Substitutions in a nanobody designed against translation initiation factor IF-1 2

The target is translation initiation factor IF-1 2, a member of a family of small proteins that help bacterial ribosomes begin protein synthesis.

Target sequence: MAADDHIEMEGVVEEALPGTLFRVVLENGHEVLAHLCGKMRKFRIRVLPGDKVTVHISPYDLTKGRIARRTTTPSGGPRPARSGNRR

Starting nanobody (VHH) sequence: EVQLVESGGRLVRTGGSLRLSCAASGLTSSRYSTSWFRQAPGKEREVVADISNRNGKTWHADFVKGRFTISRDNAKNTVYLQMNSLKPEDTAVYYCARIELRRTSGTTHWGQGTQVTVSS

Predicted complex (target, then binder):
Amino acid sequence: MAADDHIEMEGVVEEALPGTLFRVVLENGHEVLAHLCGKMRKFRIRVLPGDKVTVHISPYDLTKGRIARRTTTPSGGPRPARSGNRR
Amino acid sequence: EVQLVESGGRLVRTGGSLRLSCAASGLTSSRYSTSWFRQAPGKEREVVADISNRNGKTWHADFVKGRFTISRDNAKNTVYLQMNSLKPEDTAVYYCARIELRRTSGTTHWGQGTQVTVSS
């Protein structure tokens, strides 16, 4: 069927969970359980609580999502730094 | 256990308006959202709009944007879908859904559905 039928939303990772699963709070306050997409797993991209992410959600099942990429804060905010940034 | 009862579905003319209601009982958590889905004959049930219980923010699918509005009345524990400028394509069974997450799993609770029919 329509292979890429999805909703794309920004969110913030709230919690890393067992089984490479993440709880993400979306910009509209909706929460989903998401896995990293295949590309992020292939390139070993790490995602941590507090990271901003783009999530793909099925319009047919709102409990699950797929983290498509880690995003940055575009204006006015601190830029992400490699491992050297204290938090 | 969560119970959801939809009401308000009926036959309306093209261009008309209708408000659906979803009354909920049996709530045990504040960490959930409520959605409206619809299912036209021969199609999969798909999300139309969502409202977060947490902060009240809403989301609407592009195909209903500007025409449908989801809202909530906390005192009545009821979620509404105001549907304006109705088209024959909006004909479907409309379902209220409660999306609750546990730590490592999610559950969707469905109502029984209410039929909306839009005549030309």
């Amino acid at each position: 069927m329509a292979a890429d039928d999805h909703i794309e939303m920004e969110g913030v990772v709230e919690e890393a969970l067992p089984g490479t699963l993440f709880r993400v709070v979306l910009e509209n306050g909706h929460e989903v359980l998401a896995h990293l997409c295949g590309k992020m797993r292939k390139f070993r991209i790490r995602v941590l609580p507090g990271d901003k992410v783009t999530v793909h959600i099925s319009p047919y099942d709102l409990t699950k999502g797929r983290i498509a990429r880690r995003t940055t804060t575009p204006s006015g905010g601190p830029r992400p730094a490699r491992s050297g940034n204290r938090r | 256990e969560v119970q959801l009862v939809e009401s308000g579905g009926r036959l309306v003319r093209t261009g008309g308006s209708l408000r659906l209601s979803c009354a909920a009982s049996g709530l045990t958590s504040s960490r959930y959202s409520t959605s409206w889905f619809r299912q036209a004959p021969g199609k999969e049930r798909e999300v139309v709009a969502d409202i977060s219980n947490r902060n009240g923010k809403t989301w609407h699918a592009d195909f209903v944007k500007g025409r449908f509005t989801i809202s909530r009345d906390n005192a009545k524990n009821t979620v509404y879908l105001q549907m304006n400028s109705l088209k024959p394509e909006d004909t479907a069974v409309y379902y209220c859904a409660r999306i609750e997450l546990r730590r490592t799993s999610g559950t969707t609770h469905w109502g029984q559905g209410t039929q909306v029919t839009v005549s030309s």

The site centres on target residues E27 to L33, which run from a loop into a strand. Around them lie the strand residues I7, M9, L17, P18, L21 and R23, and a loop spanning P59 to T63. Numbering is sequential along each chain and follows no antibody scheme, and all substitutions are in the nanobody. All structures and binding outcomes here come from computation, not experiment. Each mutant is built on and compared with the incumbent, the best design so far, which is initially the starting nanobody.

S33Y in CDR1 with I99F in CDR3 scores far below the starting design. In the incumbent, S33 hydrogen-bonds to target H30, and I99 rests against target H30, L62 and T63. The mutant cannot be placed reliably on the target, so its contacts are unknown, although the added rings may crowd the histidine.

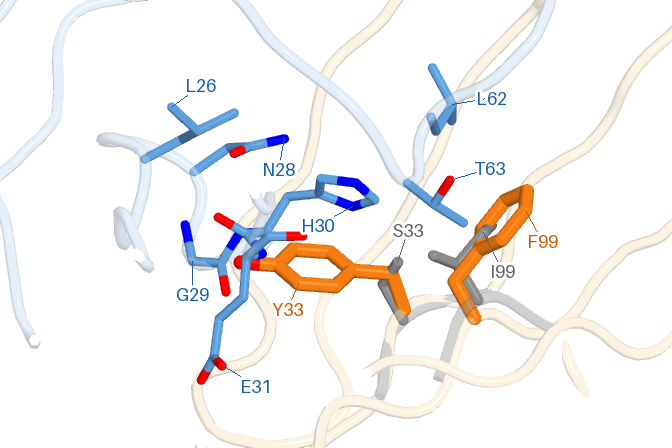
S33Y and I99F are overlaid on the incumbent's pose near target H30, L62 and T63, with old side chains gray, new ones orange and target residues blue. Each close-up shows one of several predicted models, with close polar atoms joined by dashes; the text goes by what most predictions agree on, which may be fewer bonds.

Combining K57R in CDR2 with R103I and T108Y in CDR3 gives a mutant predicted to bind more weakly. R57 reaches target E27 as well as N28, and Y108 gains hydrogen bonds to target D61 and the L62 backbone. However, I103 gives up the arginine's salt bridge to target E15 and its contacts with L17 and R23, and the hydrogen bond from nanobody D50 to target H30 disappears. The losses seem to outweigh the gains.

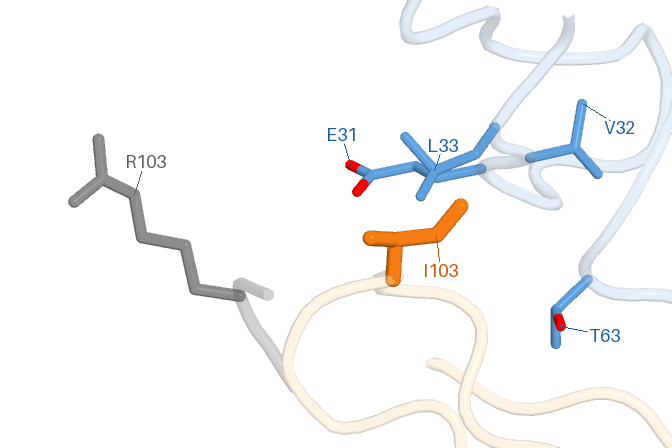
R103I is shown near target E31, V32 and L33, with the incumbent overlaid on the mutant's pose.

R31S in CDR1 and D50T in CDR2 together score far below the incumbent. Serine cannot replace the salt bridges from R31 to target E14 and E31, and threonine lacks the carboxylate of D50, a hydrogen-bond partner of target H30. Either change could matter, but no dependable model of the complex emerges.

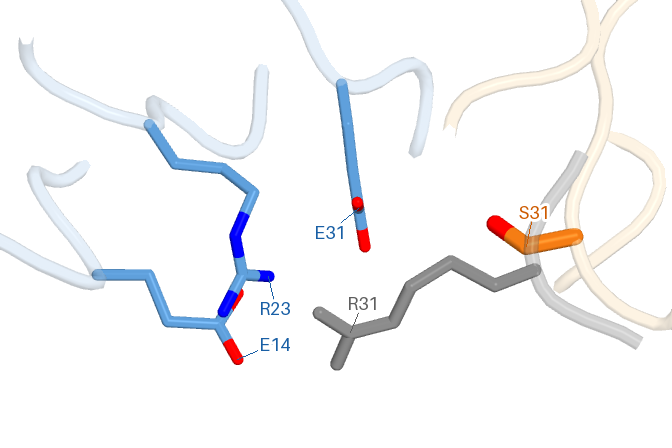
R31S is shown with target E14, R23 and E31.

The mutant carrying S33V and R103S is predicted to bind much more weakly. Valine has no hydroxyl to offer target H30, and serine at 103 has no charge to pair with target E15. These explanations are tentative, because the mutant's position on the target is uncertain.

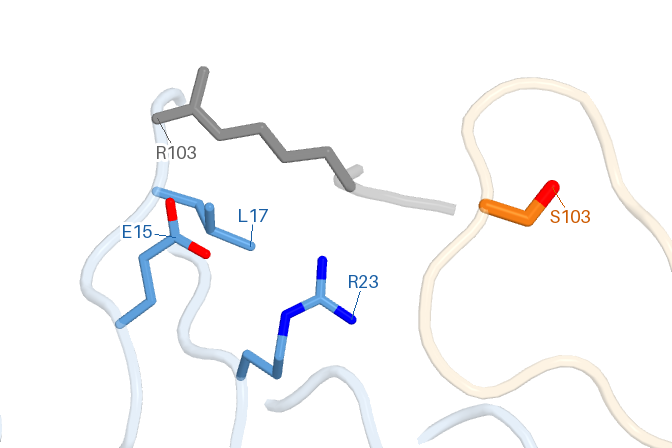
R103S is overlaid on the incumbent's pose beside target E15, L17 and R23.

D50W with R103N scores above the starting design and becomes the incumbent. Where D50 hydrogen-bonds to target H30, W50 spreads across target I7, M9, N28, H30 and L62. N103 loses the salt bridge to target E15 and only grazes L17 and L33. Covering a largely nonpolar patch with a broad indole ring is the likelier source of the gain, though neither substitution is tested alone.

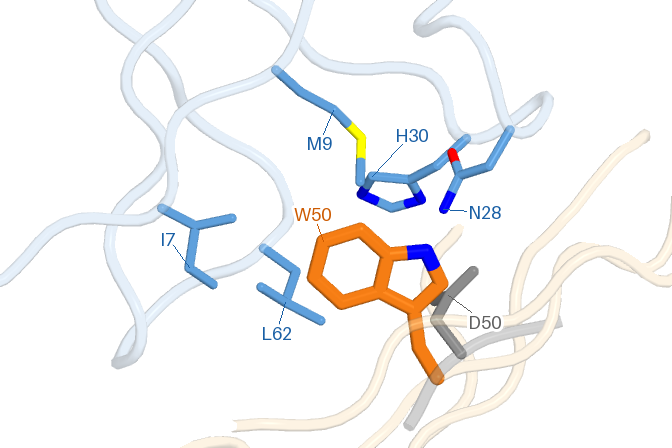
D50W is shown among target I7, M9, N28, H30 and L62.

With S35L in CDR1, W50Y and I99V, the nanobody scores far below the new incumbent. Y50 hydrogen-bonds to the target G29 backbone but leaves I7, M9 and L62, the shorter V99 loses target T63, and L35 makes only glancing contact. The nanobody also shifts, and its framework residues F37 and E44 part from target Y60. Poorer nonpolar packing is a plausible cause.

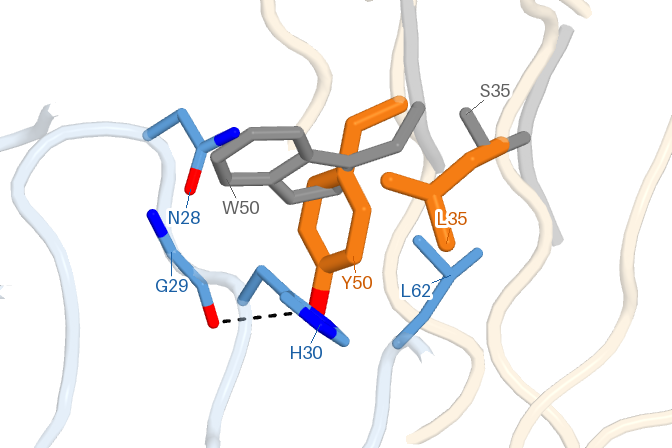
W50Y and S35L are shown near target G29, H30 and L62, with the incumbent overlaid on the mutant's pose.

The CDR2 mutant S52H with W59E is predicted to bind more weakly. H52 keeps the serine's contact with target G29, adds a hydrogen bond to its backbone and reaches H30. E59 retains target M9 but loses I7, and placing a carboxylate beside these hydrophobic residues may cost more than the histidine recovers.

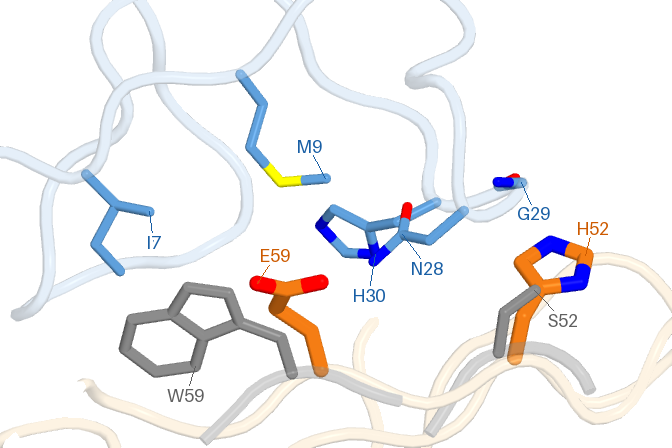
S52H and W59E are shown with target I7, M9, G29 and H30.

Together, R31Y, S52N and I99L score far below the incumbent. Y31 trades salt bridges with target E14 and E31 for packing against E31 and a hydrogen bond to its backbone. N52 bonds to the target G29 backbone, and L99 keeps the isoleucine's partners. Nanobody F37, E44 and E46 all lose target Y60, so both lost charge pairing and a loosened framework contact may contribute.

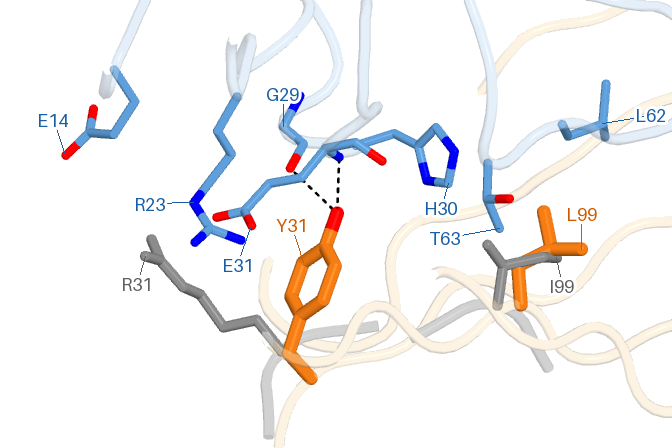
I99L and R31Y are shown with target E14, H30, E31, L62 and T63.

Pairing S33L with L101Q in CDR3 yields a mutant predicted to bind much more weakly. L33 of the nanobody touches target H30 but cannot make the serine's hydrogen bond. Q101 stays against target E31, V32 and L33 while losing R23 and T63, and its polar amide probably suits this partly hydrophobic surface less well than leucine does.

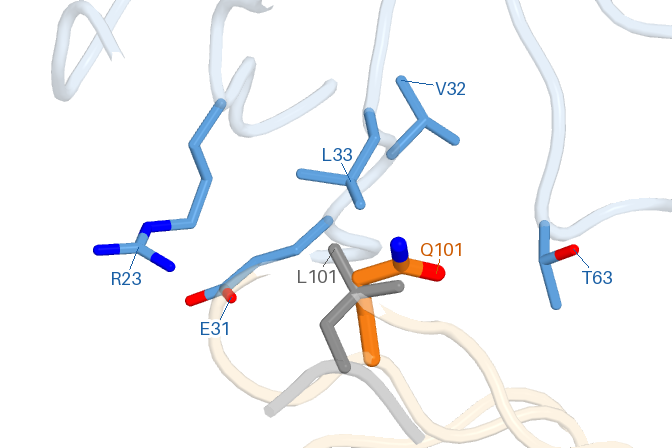
L101Q is shown beside target R23, E31, V32, L33 and T63.

L101I with N103R scores above the incumbent, and both substitutions are carried forward. I101 meets the same target residues as the leucine: R23, E31, V32, L33 and T63. The restored R103, like the asparagine, merely brushes target L17 and L33, without recovering its original salt bridge. The contacts do not explain this improvement.

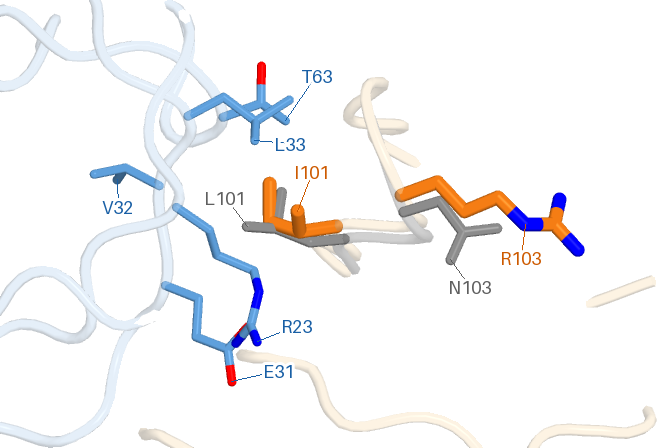
L101I and N103R are shown with target R23, E31, V32, L33 and T63.

A mutant with S30D and T34I in CDR1, plus S52T, is predicted to bind more tightly and takes over as incumbent. Positions 30 and 34 have no lasting contact with the target before or after. T52 still lies against target G29, but exchanges a hydrogen bond to that residue's backbone for bonds to the backbone of N28 and H30. This may anchor CDR2 well enough to offset losses elsewhere, including the salt bridge from nanobody R54 to target E31. Indirect effects of the CDR1 substitutions cannot be excluded.

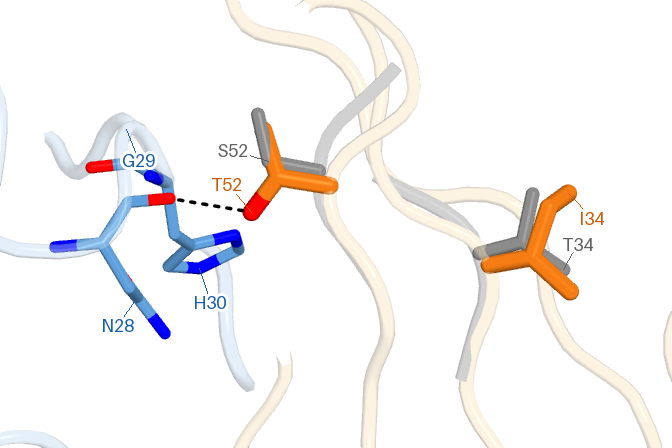
S52T and T34I are shown with target N28, G29 and H30.

The combination of R31Y with N55T and K57T in CDR2 scores below this incumbent. Y31 loses the salt bridge to target E31 and finds no stable partner. T55 gives up the asparagine's hydrogen bond to the target N28 backbone, while T57 stays against N28. The missing polar interactions probably account for the decline.

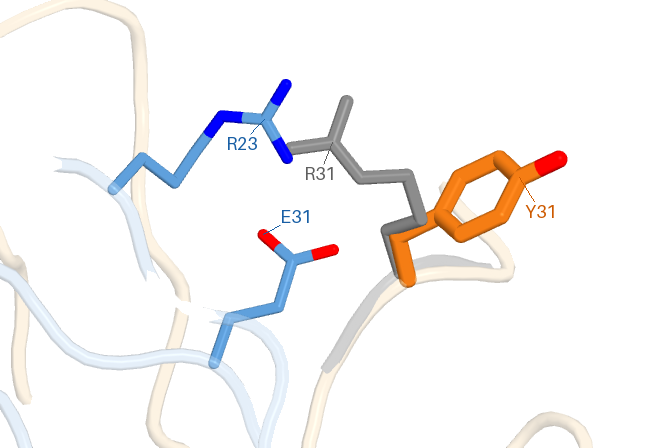
R31Y is shown with target R23 and E31.

With R31K and I99Y, the nanobody is predicted to bind far more weakly. Lysine keeps the positive charge but not the salt bridge to target E31, suggesting that arginine's reach or geometry matters. Y99 still meets target H30, L62 and T63, yet nanobody I101 loses target R23 and nanobody E46 loses target Y60, perhaps to accommodate the ring.

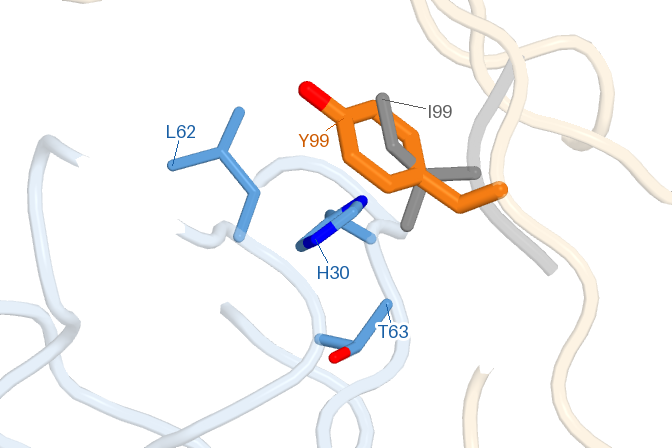
I99Y is shown against target H30, L62 and T63.

R31Q, W50Y and T52Y jointly score far below the incumbent. Neutral Q31 loses the salt bridge to target E31. Y50 hydrogen-bonds to target N28 but no longer covers I7 and M9, and Y52 lies against target G29 and H30 without the threonine's bonds to the backbone. Each substitution removes an interaction, so no single cause can be assigned.

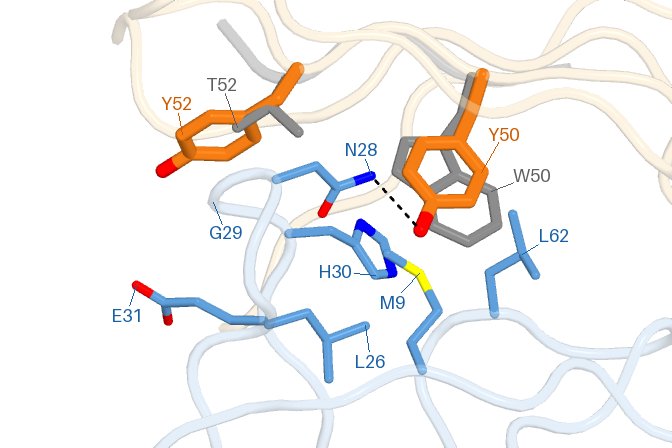
W50Y and T52Y are shown with target M9, N28, G29, H30 and L62.

W59V with I101H is predicted to bind much more weakly. V59 touches target M9 in place of I7. H101 hydrogen-bonds to target H30 and keeps E31, but withdraws from R23, V32, L33 and T63. Nanobody R103 regains its salt bridge to target E15, which apparently cannot make up for the lost packing.

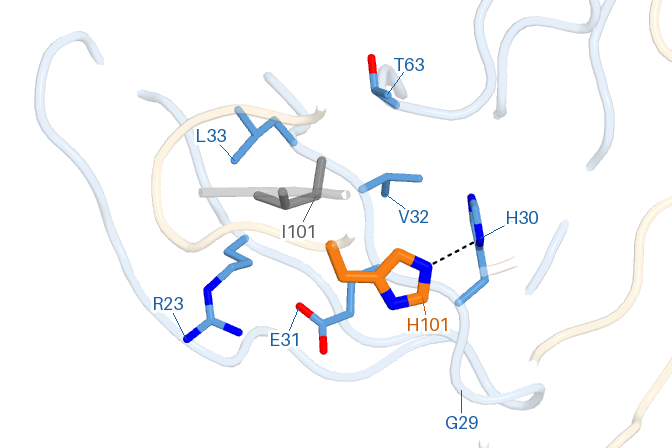
I101H is shown with target R23, H30, E31, V32, L33 and T63.

Introducing W50D along with T104R in CDR3 gives a mutant that scores far below the incumbent. D50 only skims target N28, H30 and L62 and has no contact with I7 or M9. R104 settles against target P18, which the threonine hardly reaches, but this seems a poor exchange for the tryptophan's broad footprint.

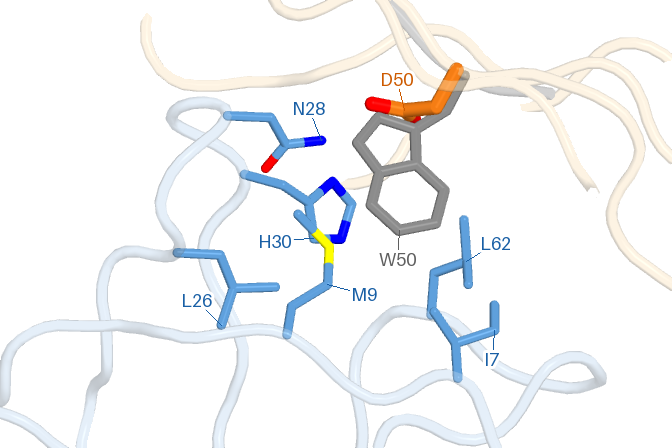
W50D is shown among target I7, M9, N28, H30 and L62.

The mutant bearing S33T, W50D and T52S is predicted to bind far more weakly. T33 preserves the hydrogen bond to target H30. D50 offers only a hydrogen bond to target N28 in place of the indole's packing, and S52 lacks the threonine's bonds to the target backbone. Either CDR2 loss could contribute.

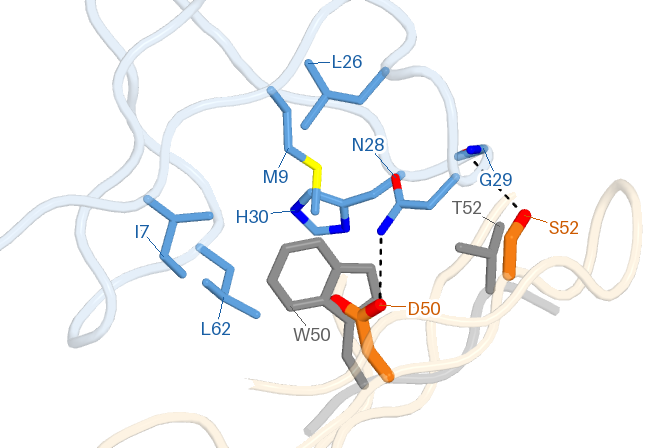
W50D and T52S are shown with target I7, M9, N28, G29, H30 and L62.

S33T with W50D, leaving T52 in place, scores far below the incumbent. T33 again bonds to target H30 and D50 to target N28, so the large drop does not require T52S. W50D is shared by this mutant and the preceding two, which points to removal of the tryptophan as the likely main cause.

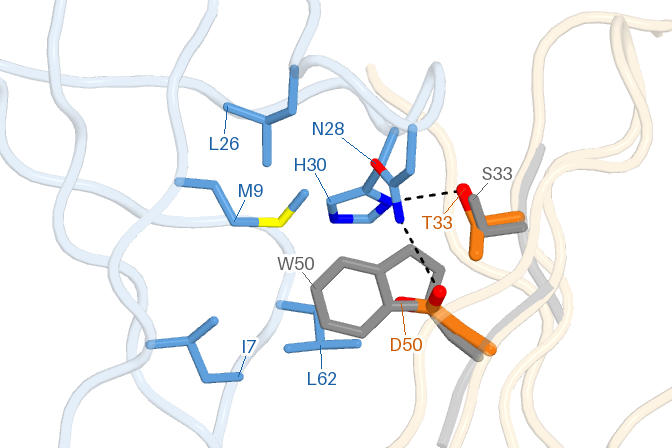
W50D and S33T are shown with target I7, M9, N28, H30 and L62.

The best design overall carries S30D, T34I, D50W, S52T and L101I, with position 103 back at its original arginine. It scores far above the starting nanobody, and its interface is predicted with confidence.

Final sequence: EVQLVESGGRLVRTGGSLRLSCAASGLTSDRYSISWFRQAPGKEREVVAWITNRNGKTWHADFVKGRFTISRDNAKNTVYLQMNSLKPEDTAVYYCARIEIRRTSGTTHWGQGTQVTVSS

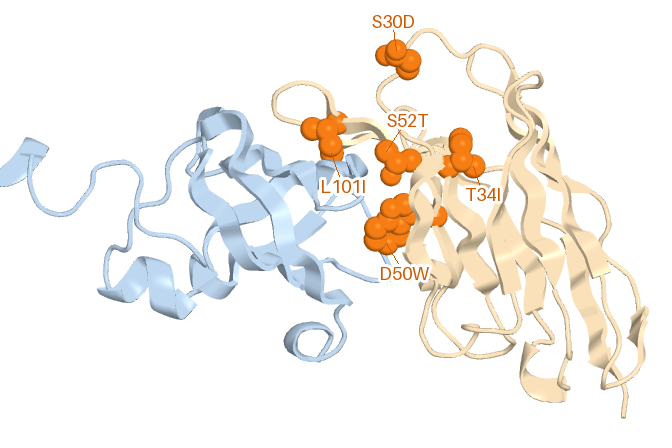
The final complex is shown with the target pale blue, the nanobody pale orange and the side chains that differ from the start as orange spheres.

The predictions favor a binder that surrounds target H30 with nonpolar packing and compact hydrogen-bonding side chains. Tryptophan at nanobody position 50 spans the patch from target I7 and M9 to L62, with W59 alongside on I7. Isoleucine at 99 covers target H30, L62 and T63, and isoleucine at 101 covers the target strand from E31 to L33 together with R23 and T63. Among polar positions, the favored residues are serine at 33 for target H30, threonine at 52 and asparagine at 55 for the nearby target backbone, and arginine at 31 for target E31. The unchanged framework residues F37, E44, E46 and V47 hold the target loop around Y60.

The predictions disfavor aspartate or tyrosine in place of W50, hydrophobic or bulky residues at 33, aromatic rings at 99, polar residues at 101 and replacement of R31. New hydrogen bonds generally do not appear to repay lost nonpolar packing. Because every mutant combines substitutions, each of these preferences is inferred from the pattern across mutants.